User: The target is an ABM domain-containing protein.
Target sequence: MHSLINVIAYITAKPGHETIVERALKVAEQAVQAEAGCQSYVLTQDIQQPRRYVMLECWSSQDALDTHMQQPPFKTLLAEIDGLAELEVVVTKTLAE
Starting antibody Fv, numbered sequentially along each chain: VH: QVQLQESGPGLVKPSETLSLTCTVSGFSIKRDNWHWVRQAPGKGLEWLGVIHPSSMTFYNTPFTSRLTISVDTSKNQFSLKLSSVTAADTAVYYCARIFGGYFAHWGQGTLVTVSS VL: EIVLTQSPDFQSVTPKEKVTITCRASQSIDDKLHWYQQKPDQSPKLLIKHASELLSGIPSRFSGSGSGTDFTLTINSLEAEDAATYYCQQFFEMAITFGQGTKLEIK

Modelled complex:
Amino acid sequence: MHSLINVIAYITAKPGHETIVERALKVAEQAVQAEAGCQSYVLTQDIQQPRRYVMLECWSSQDALDTHMQQPPFKTLLAEIDGLAELEVVVTKTLAE
Amino acid sequence: QVQLQESGPGLVKPSETLSLTCTVSGFSIKRDNWHWVRQAPGKGLEWLGVIHPSSMTFYNTPFTSRLTISVDTSKNQFSLKLSSVTAADTAVYYCARIFGGYFAHWGQGTLVTVSS
Amino acid sequence: EIVLTQSPDFQSVTPKEKVTITCRASQSIDDKLHWYQQKPDQSPKLLIKHASELLSGIPSRFSGSGSGTDFTLTINSLEAEDAATYYCQQFFEMAITFGQGTKLEIK
């Protein structure tokens, strides 16, 4: 039985870089939708901390997530936000029974 | 002011593991991403990889099987291990940080020679 | 992988001449290219960001142009201190890549 893989990616734009970071994240959000195994990929913003973005992701398998990290949308996102945002990634499996 | 300094052995035998540490001063390592770049004598710059504070890494393709980058937040350090080295791995190794969208902060560089 | 090919590999130049260095990318990278200068035994120093934006503190004789696949670094009146190796670097996608370098020497 393969568990779904969840990713909670916290992206906090450094002051003055919010517009660039948000645009990069929106581009990634649209491009990732078509990737194999993408169950959801939704850009959200922390209501209390406007410079903090959260990408809420669900992947059909670890292999799907690993493949995603080698695809152009993710590689472009990483390159564009490096030095402009702080990144923290939490990967979880859905707990069952 | 952010400062980076490489440390580690300057001589490594073929087939062994090259191991370097970068000590970060003036900035918390958790708050950014950290890179390794090398330069063989008389040659150009070669990007090796990056580590993110959550210990997520991205390695340049030729190195994916031999390279490990890790972080120790308690020591404010990140590290490089390159296994199965050959003479081709002789280079000056830099740790670096992207700030403002470009490599703004570099260590002084440390020469590592792979030789019997 | 995005390959950056610089031209020329090496150029011997006299002071006050105009020097042009090119960098060609293997695919479009928009304006996501930086230029660095590296002098012997030193780490690289940024000159130009985003293809054409001169970094504060860099002499105005340096300029950059281009987008897509073809980029140019120009030194409009070379000075002796400009003898160095110059690298282009793309940041369009990971893995980050550099051009092979262009070495300028004073004749």

The structures and changes in binding discussed here are all predicted, not measured.

Would you expect VL K32Y to destabilise the complex?

Advisor: Yes, the complex is predicted to be greatly destabilised. VL Lys32 in CDR-L1 forms a salt bridge with target Glu80. Tyrosine cannot supply that positive charge, which may explain the loss, though the mutant cannot be placed reliably on the target.

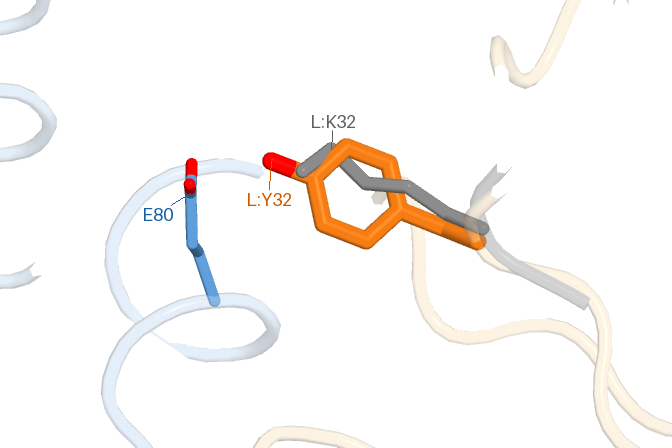
VL K32Y overlaid on the earlier design's pose, with the old side chain gray, the new one orange and target Glu80 blue. Dashes in these pictures mark polar contacts in a single prediction; a bond that most other predictions lack is treated as absent in the text.

User: Is VL F92L bad news for binding?

Advisor: Yes, very bad news in the prediction. VL Phe92 in CDR-L3 only grazes target Thr76 and Ala79, and the mutant's binding mode is uncertain. Such light contacts don't explain so large a drop.

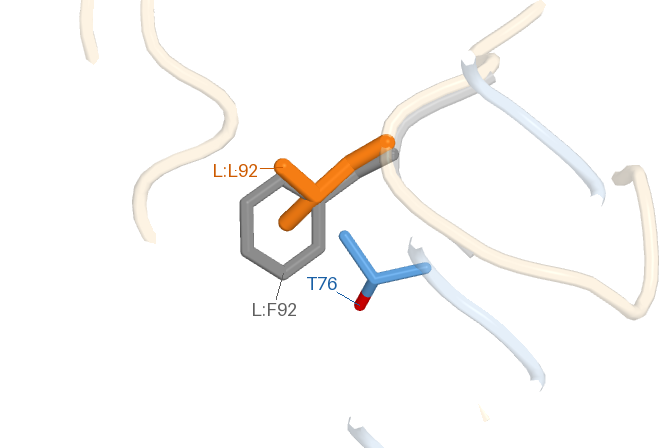
VL F92L beside target Thr76.

User: Would VH F58L + VL K32D be a step backward?

Advisor: Yes, predicted binding worsens sharply, so the start remains the running best. VH Phe58 in CDR-H2 originally rests against target Lys75, while VL Lys32 pairs with target Glu80. Aspartate might repel that glutamate, but there is no dependable mutant structure, and neither edit can be blamed alone.

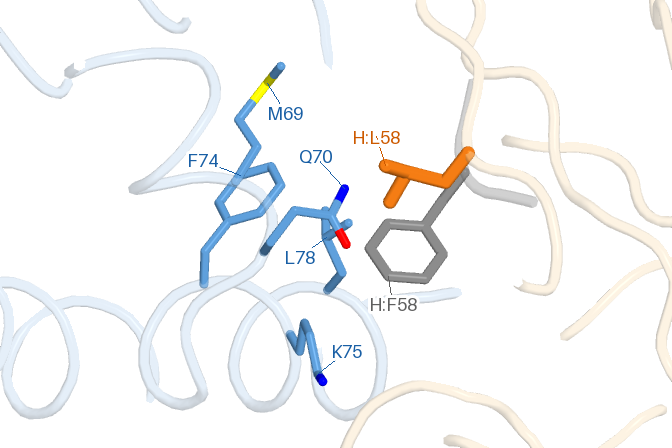
VH F58L overlaid on the earlier design's pose, with target Met69, Gln70, Phe74, Lys75 and Leu78.

User: Is the VL F91S + M94L mutant a weaker or stronger partner?

Advisor: Much stronger, the prediction suggests, and it becomes the running best. In CDR-L3, VL Phe91 brushes target Ala79 and Glu80, and serine brushes only Ala79. VL Leu94 keeps methionine's backbone hydrogen bond to target Lys75 and its packing against Lys75, Leu78 and Ala79, but not Asp82.

Elsewhere, VH Met56, Phe58 and Phe99 gain contacts with target Leu78, Gln70 and Gly83, respectively. Together the edits may let VH settle more snugly.

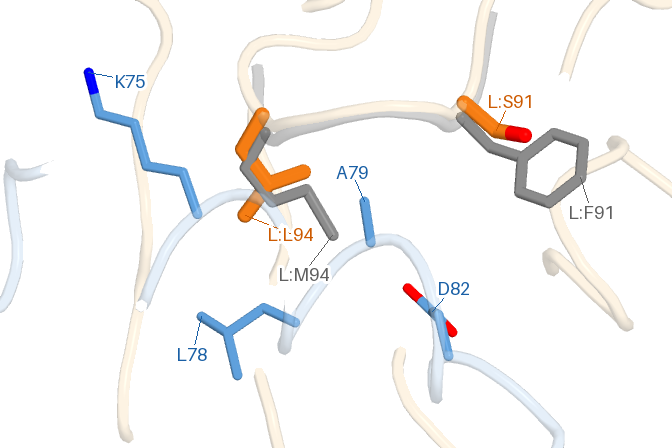
VL F91S + M94L with target Lys75, Leu78, Ala79 and Asp82.

User: Is the VH D32N + H52A mutant a stronger binder?

Advisor: No, it is predicted to be far weaker. VH Asp32 in CDR-H1 has a salt bridge to target Lys14, although it lies near the like-charged target Asp82. Asparagine merely skims target Lys14 and Gly83. In CDR-H2, alanine loses the packing of VH His52 against target Leu87, and VH Phe58 leaves target Gln70. Lost charge pairing and lost packing could both contribute.

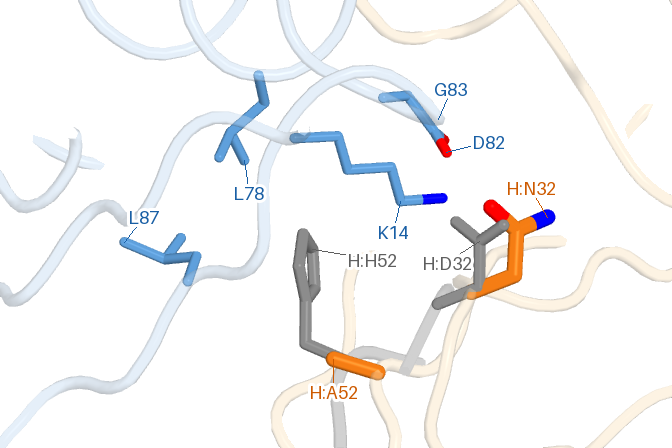
VH D32N + H52A with target Lys14, Leu78, Asp82, Gly83 and Leu87.

User: Would you expect VH F99S to destabilise the complex?

Advisor: No, computed stability stays about the same, and the edit is not kept. VH Phe99 in CDR-H3 lies against target Gly83 and Leu84, whereas serine hardly reaches Asp82 and Gly83. VH Phe58 also loses target Gln70. The ring at VH 99 seems to add little.

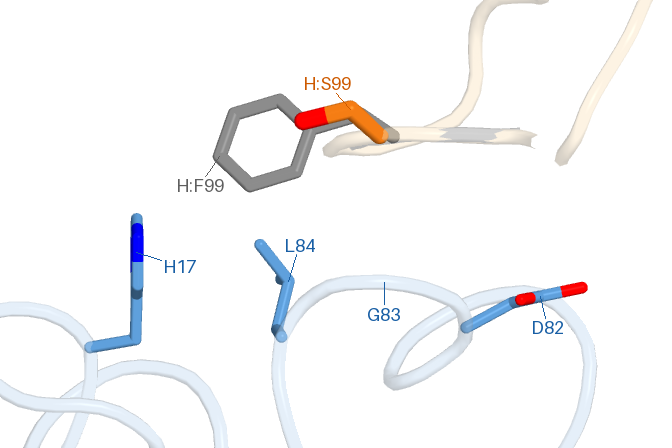
VH F99S with target His17, Asp82, Gly83 and Leu84.

User: Is VH F58L by itself bad news for binding?

Advisor: Yes, modelled binding weakens. VH Phe58 contacts target Gln70 and Lys75, but leucine keeps only Lys75, and VL Glu93 loses target Thr76. The shorter, branched side chain probably covers this helical surface less well.

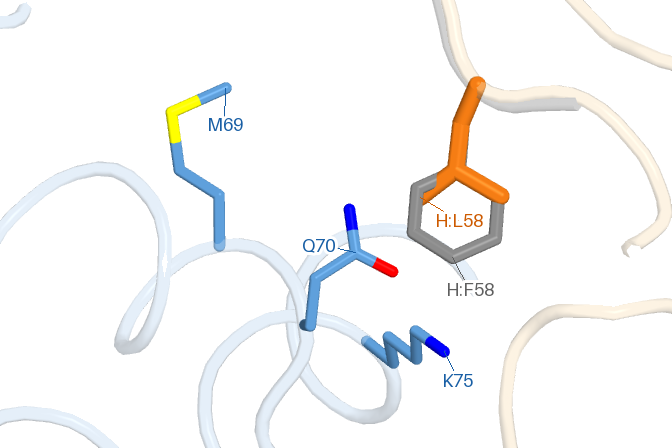
VH F58L with target Met69, Gln70 and Lys75.

User: Would VH R31G + H52L be a step backward?

Advisor: No, it is a predicted step forward, and both edits join the running best. VH Arg31 in CDR-H1 has a backbone hydrogen bond to target Lys14 and a salt bridge to Glu86, while glycine only grazes both. VH Leu52 sits against target Leu87, as histidine does.

VH Phe58 gains target Phe74 and Leu78, which VH Met56 trades for target Val89, and VH Asp32 is no longer close to target Asp82. Rearranged nonpolar packing and less repulsion may outweigh the lost salt bridge, though the edits' shares cannot be separated.

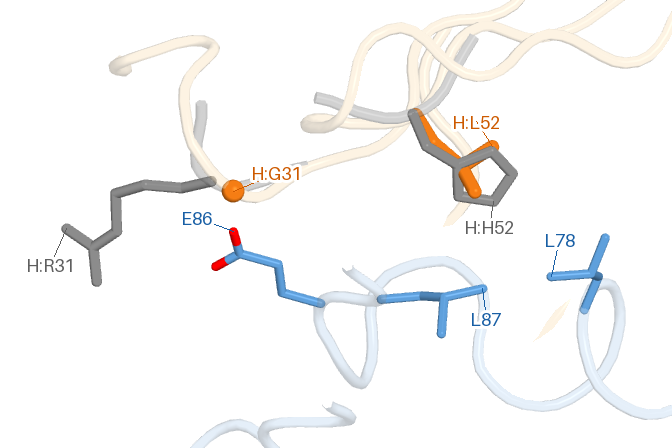
VH R31G + H52L with target Leu78, Glu86 and Leu87.

User: Is the VH M56V + VL F92S mutant a weaker or stronger partner?

Advisor: Weaker, going by the prediction. VH Met56 in CDR-H2 nestles against target Met69 and Val89, but valine scarcely reaches Met69. VL Ser92, like phenylalanine, only brushes target Thr76 and Ala79. Methionine's lost reach is a plausible cause, but VL F92L suggests that losing that ring could matter too.

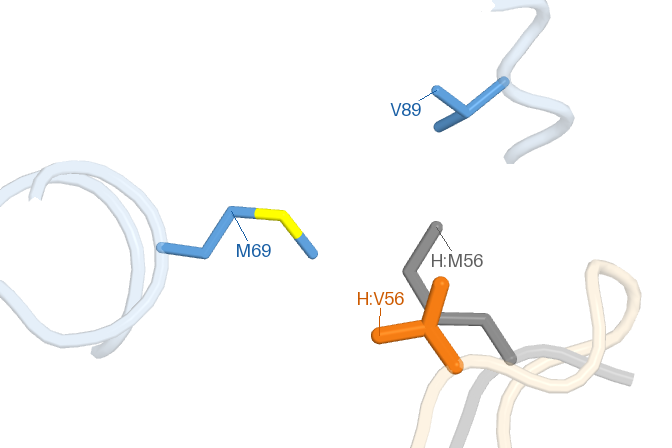
VH M56V with target Met69 and Val89.

User: Is the VH L52Q mutant a stronger binder?

Advisor: No, it is expected to bind more weakly. Both side chains touch target Leu87. However, VH Phe58 exchanges target Phe74 and Leu78 for Lys75, and VH Gly100 loses a backbone hydrogen bond with target Asp82, while VL Leu94 gains target Ala79. A polar amide probably suits this nonpolar patch less well than leucine.

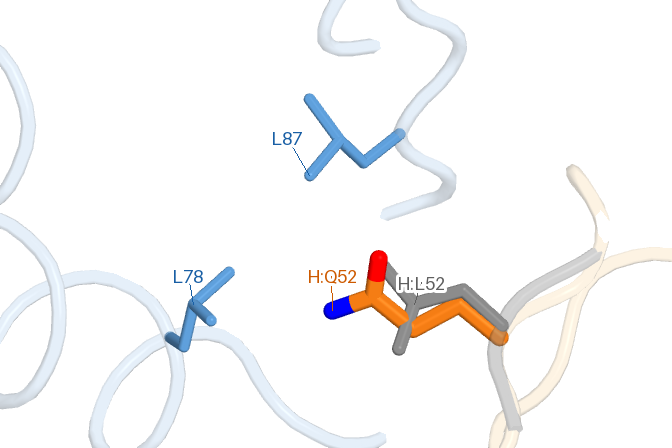
VH L52Q with target Leu78 and Leu87.

User: Would you expect VL E93V to destabilise the complex?

Advisor: No, the complex is predicted to be stabilised, making this the running best. In CDR-L3, both VL Glu93 and valine lie against target Lys75 and Thr76, so the contacts don't explain the gain. Glutamate makes no salt bridge here, and a compact nonpolar group may be easier to shield from water.

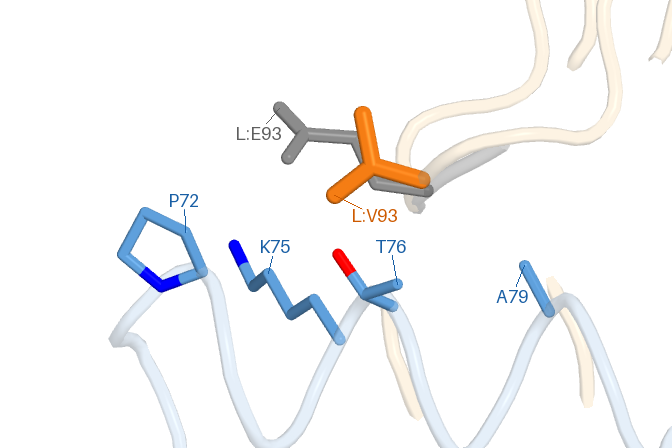
VL E93V with target Pro72, Lys75, Thr76 and Ala79.

User: Is VL V93W bad news for binding?

Advisor: Yes, predicted binding declines, so valine stays. Tryptophan keeps target Lys75 and Thr76 and adds Pro72, but VL Lys32 loses its packing against target Glu80. The bulky ring may gain its extra contact at the expense of the fit nearby.

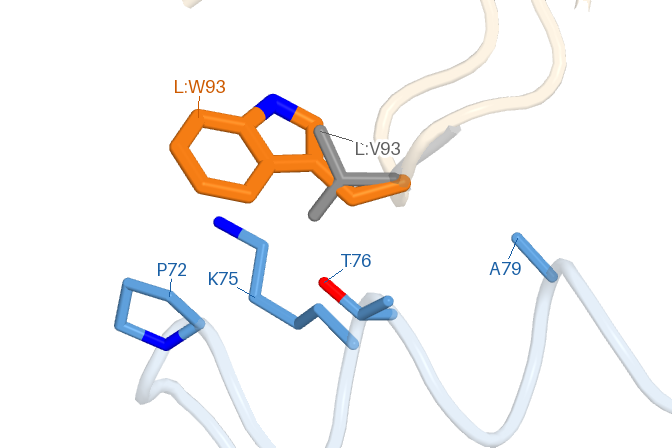
VL V93W with target Pro72, Lys75, Thr76 and Ala79.

User: Would VH P53S be a step backward?

Advisor: No, modelled binding improves, and the edit enters the running best. VH Pro53 in CDR-H2 leans on target Glu86, whereas serine hydrogen-bonds to the backbone of target Leu87. Neighbouring VH Ser54 gains packing and a backbone-to-backbone hydrogen bond with that same leucine. VH Leu52 picks up target Leu78, while VH Met56 loses target Val89. Replacing rigid proline may let the loop align with the target's strand.

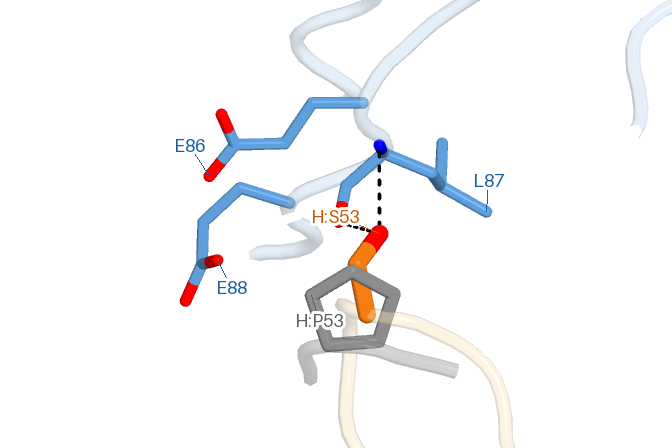
VH P53S with target Glu86, Leu87 and Glu88.

User: Is the VH F58M mutant a weaker or stronger partner?

Advisor: Apparently neither in the prediction, so phenylalanine stays. Methionine retains target Lys75 and Leu78 but not Phe74. VH Ser54 gains target Glu88 and VL Leu94 gains target Ala79, while VL Lys32 loses target Glu80. Long, flexible methionine seems to replace the ring better than leucine does.

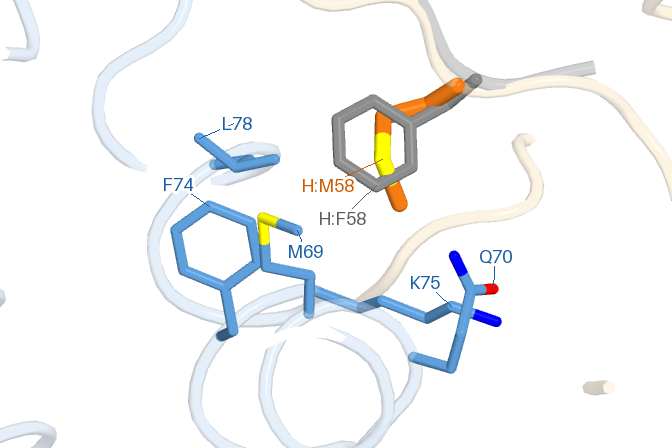
VH F58M with target Met69, Gln70, Phe74, Lys75 and Leu78.

User: Is the VH S54L + I98H mutant a stronger binder?

Advisor: No, its computed binding is far weaker. VH Leu54 loses serine's hydrogen bond and packing with target Leu87 and finds no lasting partner. In CDR-H3, VH His98 keeps isoleucine's contact with target Asp82 and adds a hydrogen bond to it. VH Met56 regains target Val89, but VL Lys32 loses target Glu80 and VL Leu94 loses its backbone bond to target Lys75. Disrupted backbone pairing may dominate, though either edit could be responsible.

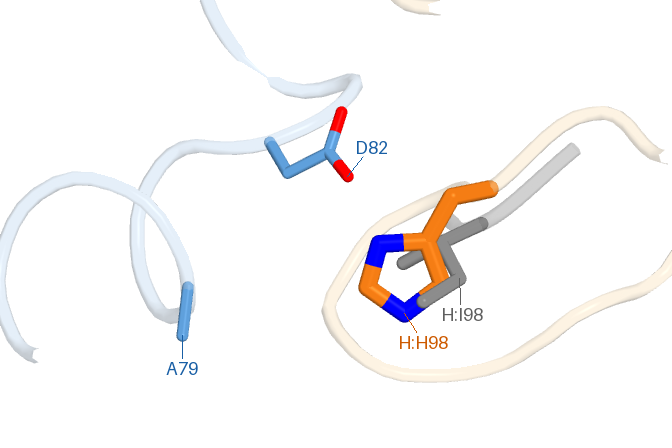
VH I98H with target Ala79 and Asp82.

User: Would you expect VH I98M + VL K32D to destabilise the complex?

Advisor: Yes, predicted stability falls steeply. VH Met98 rests on target Asp82 as isoleucine does, while VL Asp32 replaces lysine's contact with a negative charge beside target Glu80. Repulsion is a likely contributor, consistent with the other mutants lacking this lysine, but the methionine edit cannot be cleared.

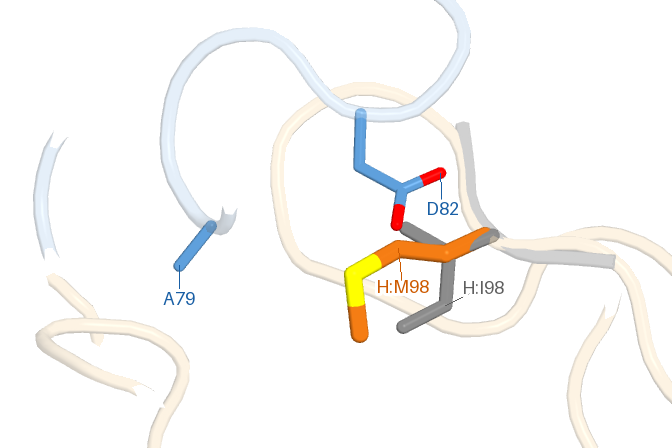
VH I98M with target Ala79 and Asp82.

User: Which design is best overall?

Advisor: It carries VH R31G + H52L + P53S and VL F91S + E93V + M94L. It is predicted to bind far better than the start, with a confidently modelled interface.
Its sequence: VH: QVQLQESGPGLVKPSETLSLTCTVSGFSIKGDNWHWVRQAPGKGLEWLGVILSSSMTFYNTPFTSRLTISVDTSKNQFSLKLSSVTAADTAVYYCARIFGGYFAHWGQGTLVTVSS VL: EIVLTQSPDFQSVTPKEKVTITCRASQSIDDKLHWYQQKPDQSPKLLIKHASELLSGIPSRFSGSGSGTDFTLTINSLEAEDAATYYCQQSFVLAITFGQGTKLEIK

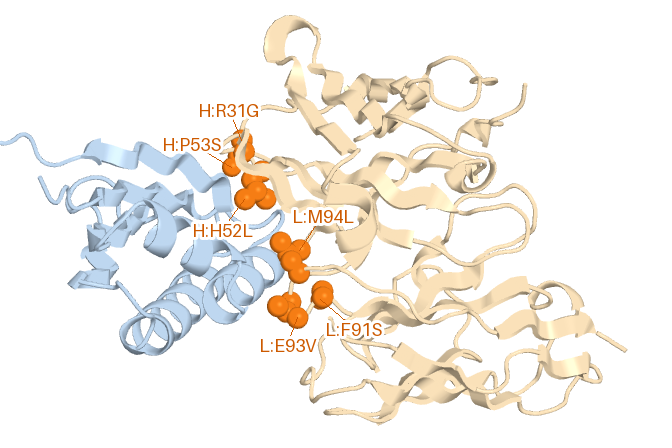
The whole final complex, with the target pale blue, the binder pale orange and side chains that differ from the start as orange spheres.

User: What does this target want from a binder?

Advisor: The predictions favor nonpolar side chains against the target's helical surface around Phe74, Lys75, Thr76 and Leu78: leucine at VH 52, methionine at VH 56, phenylalanine or methionine at VH 58, and compact valine at VL 93. VL Leu94 is favored in combination with small VL Ser91.

They also favor serines at VH 53 and 54, hydrogen-bonded to the backbone of target Leu87, and complementary charges, with VL Lys32 by target Glu80 and VH Asp32 by target Lys14. VH Ile98 packs against target Asp82, which hydrogen-bonds with VH Asn33, His35 and Gly100, though those three are untested. VH 99 tolerates serine.

The predictions argue against replacing VL Lys32 or Phe92, and against leucine at VH 58, glutamine at VH 52, and glutamate or tryptophan at VL 93. VH Asn32, Ala52, Leu54, Val56, His98 and Met98 also warrant caution, although each appears only alongside another edit.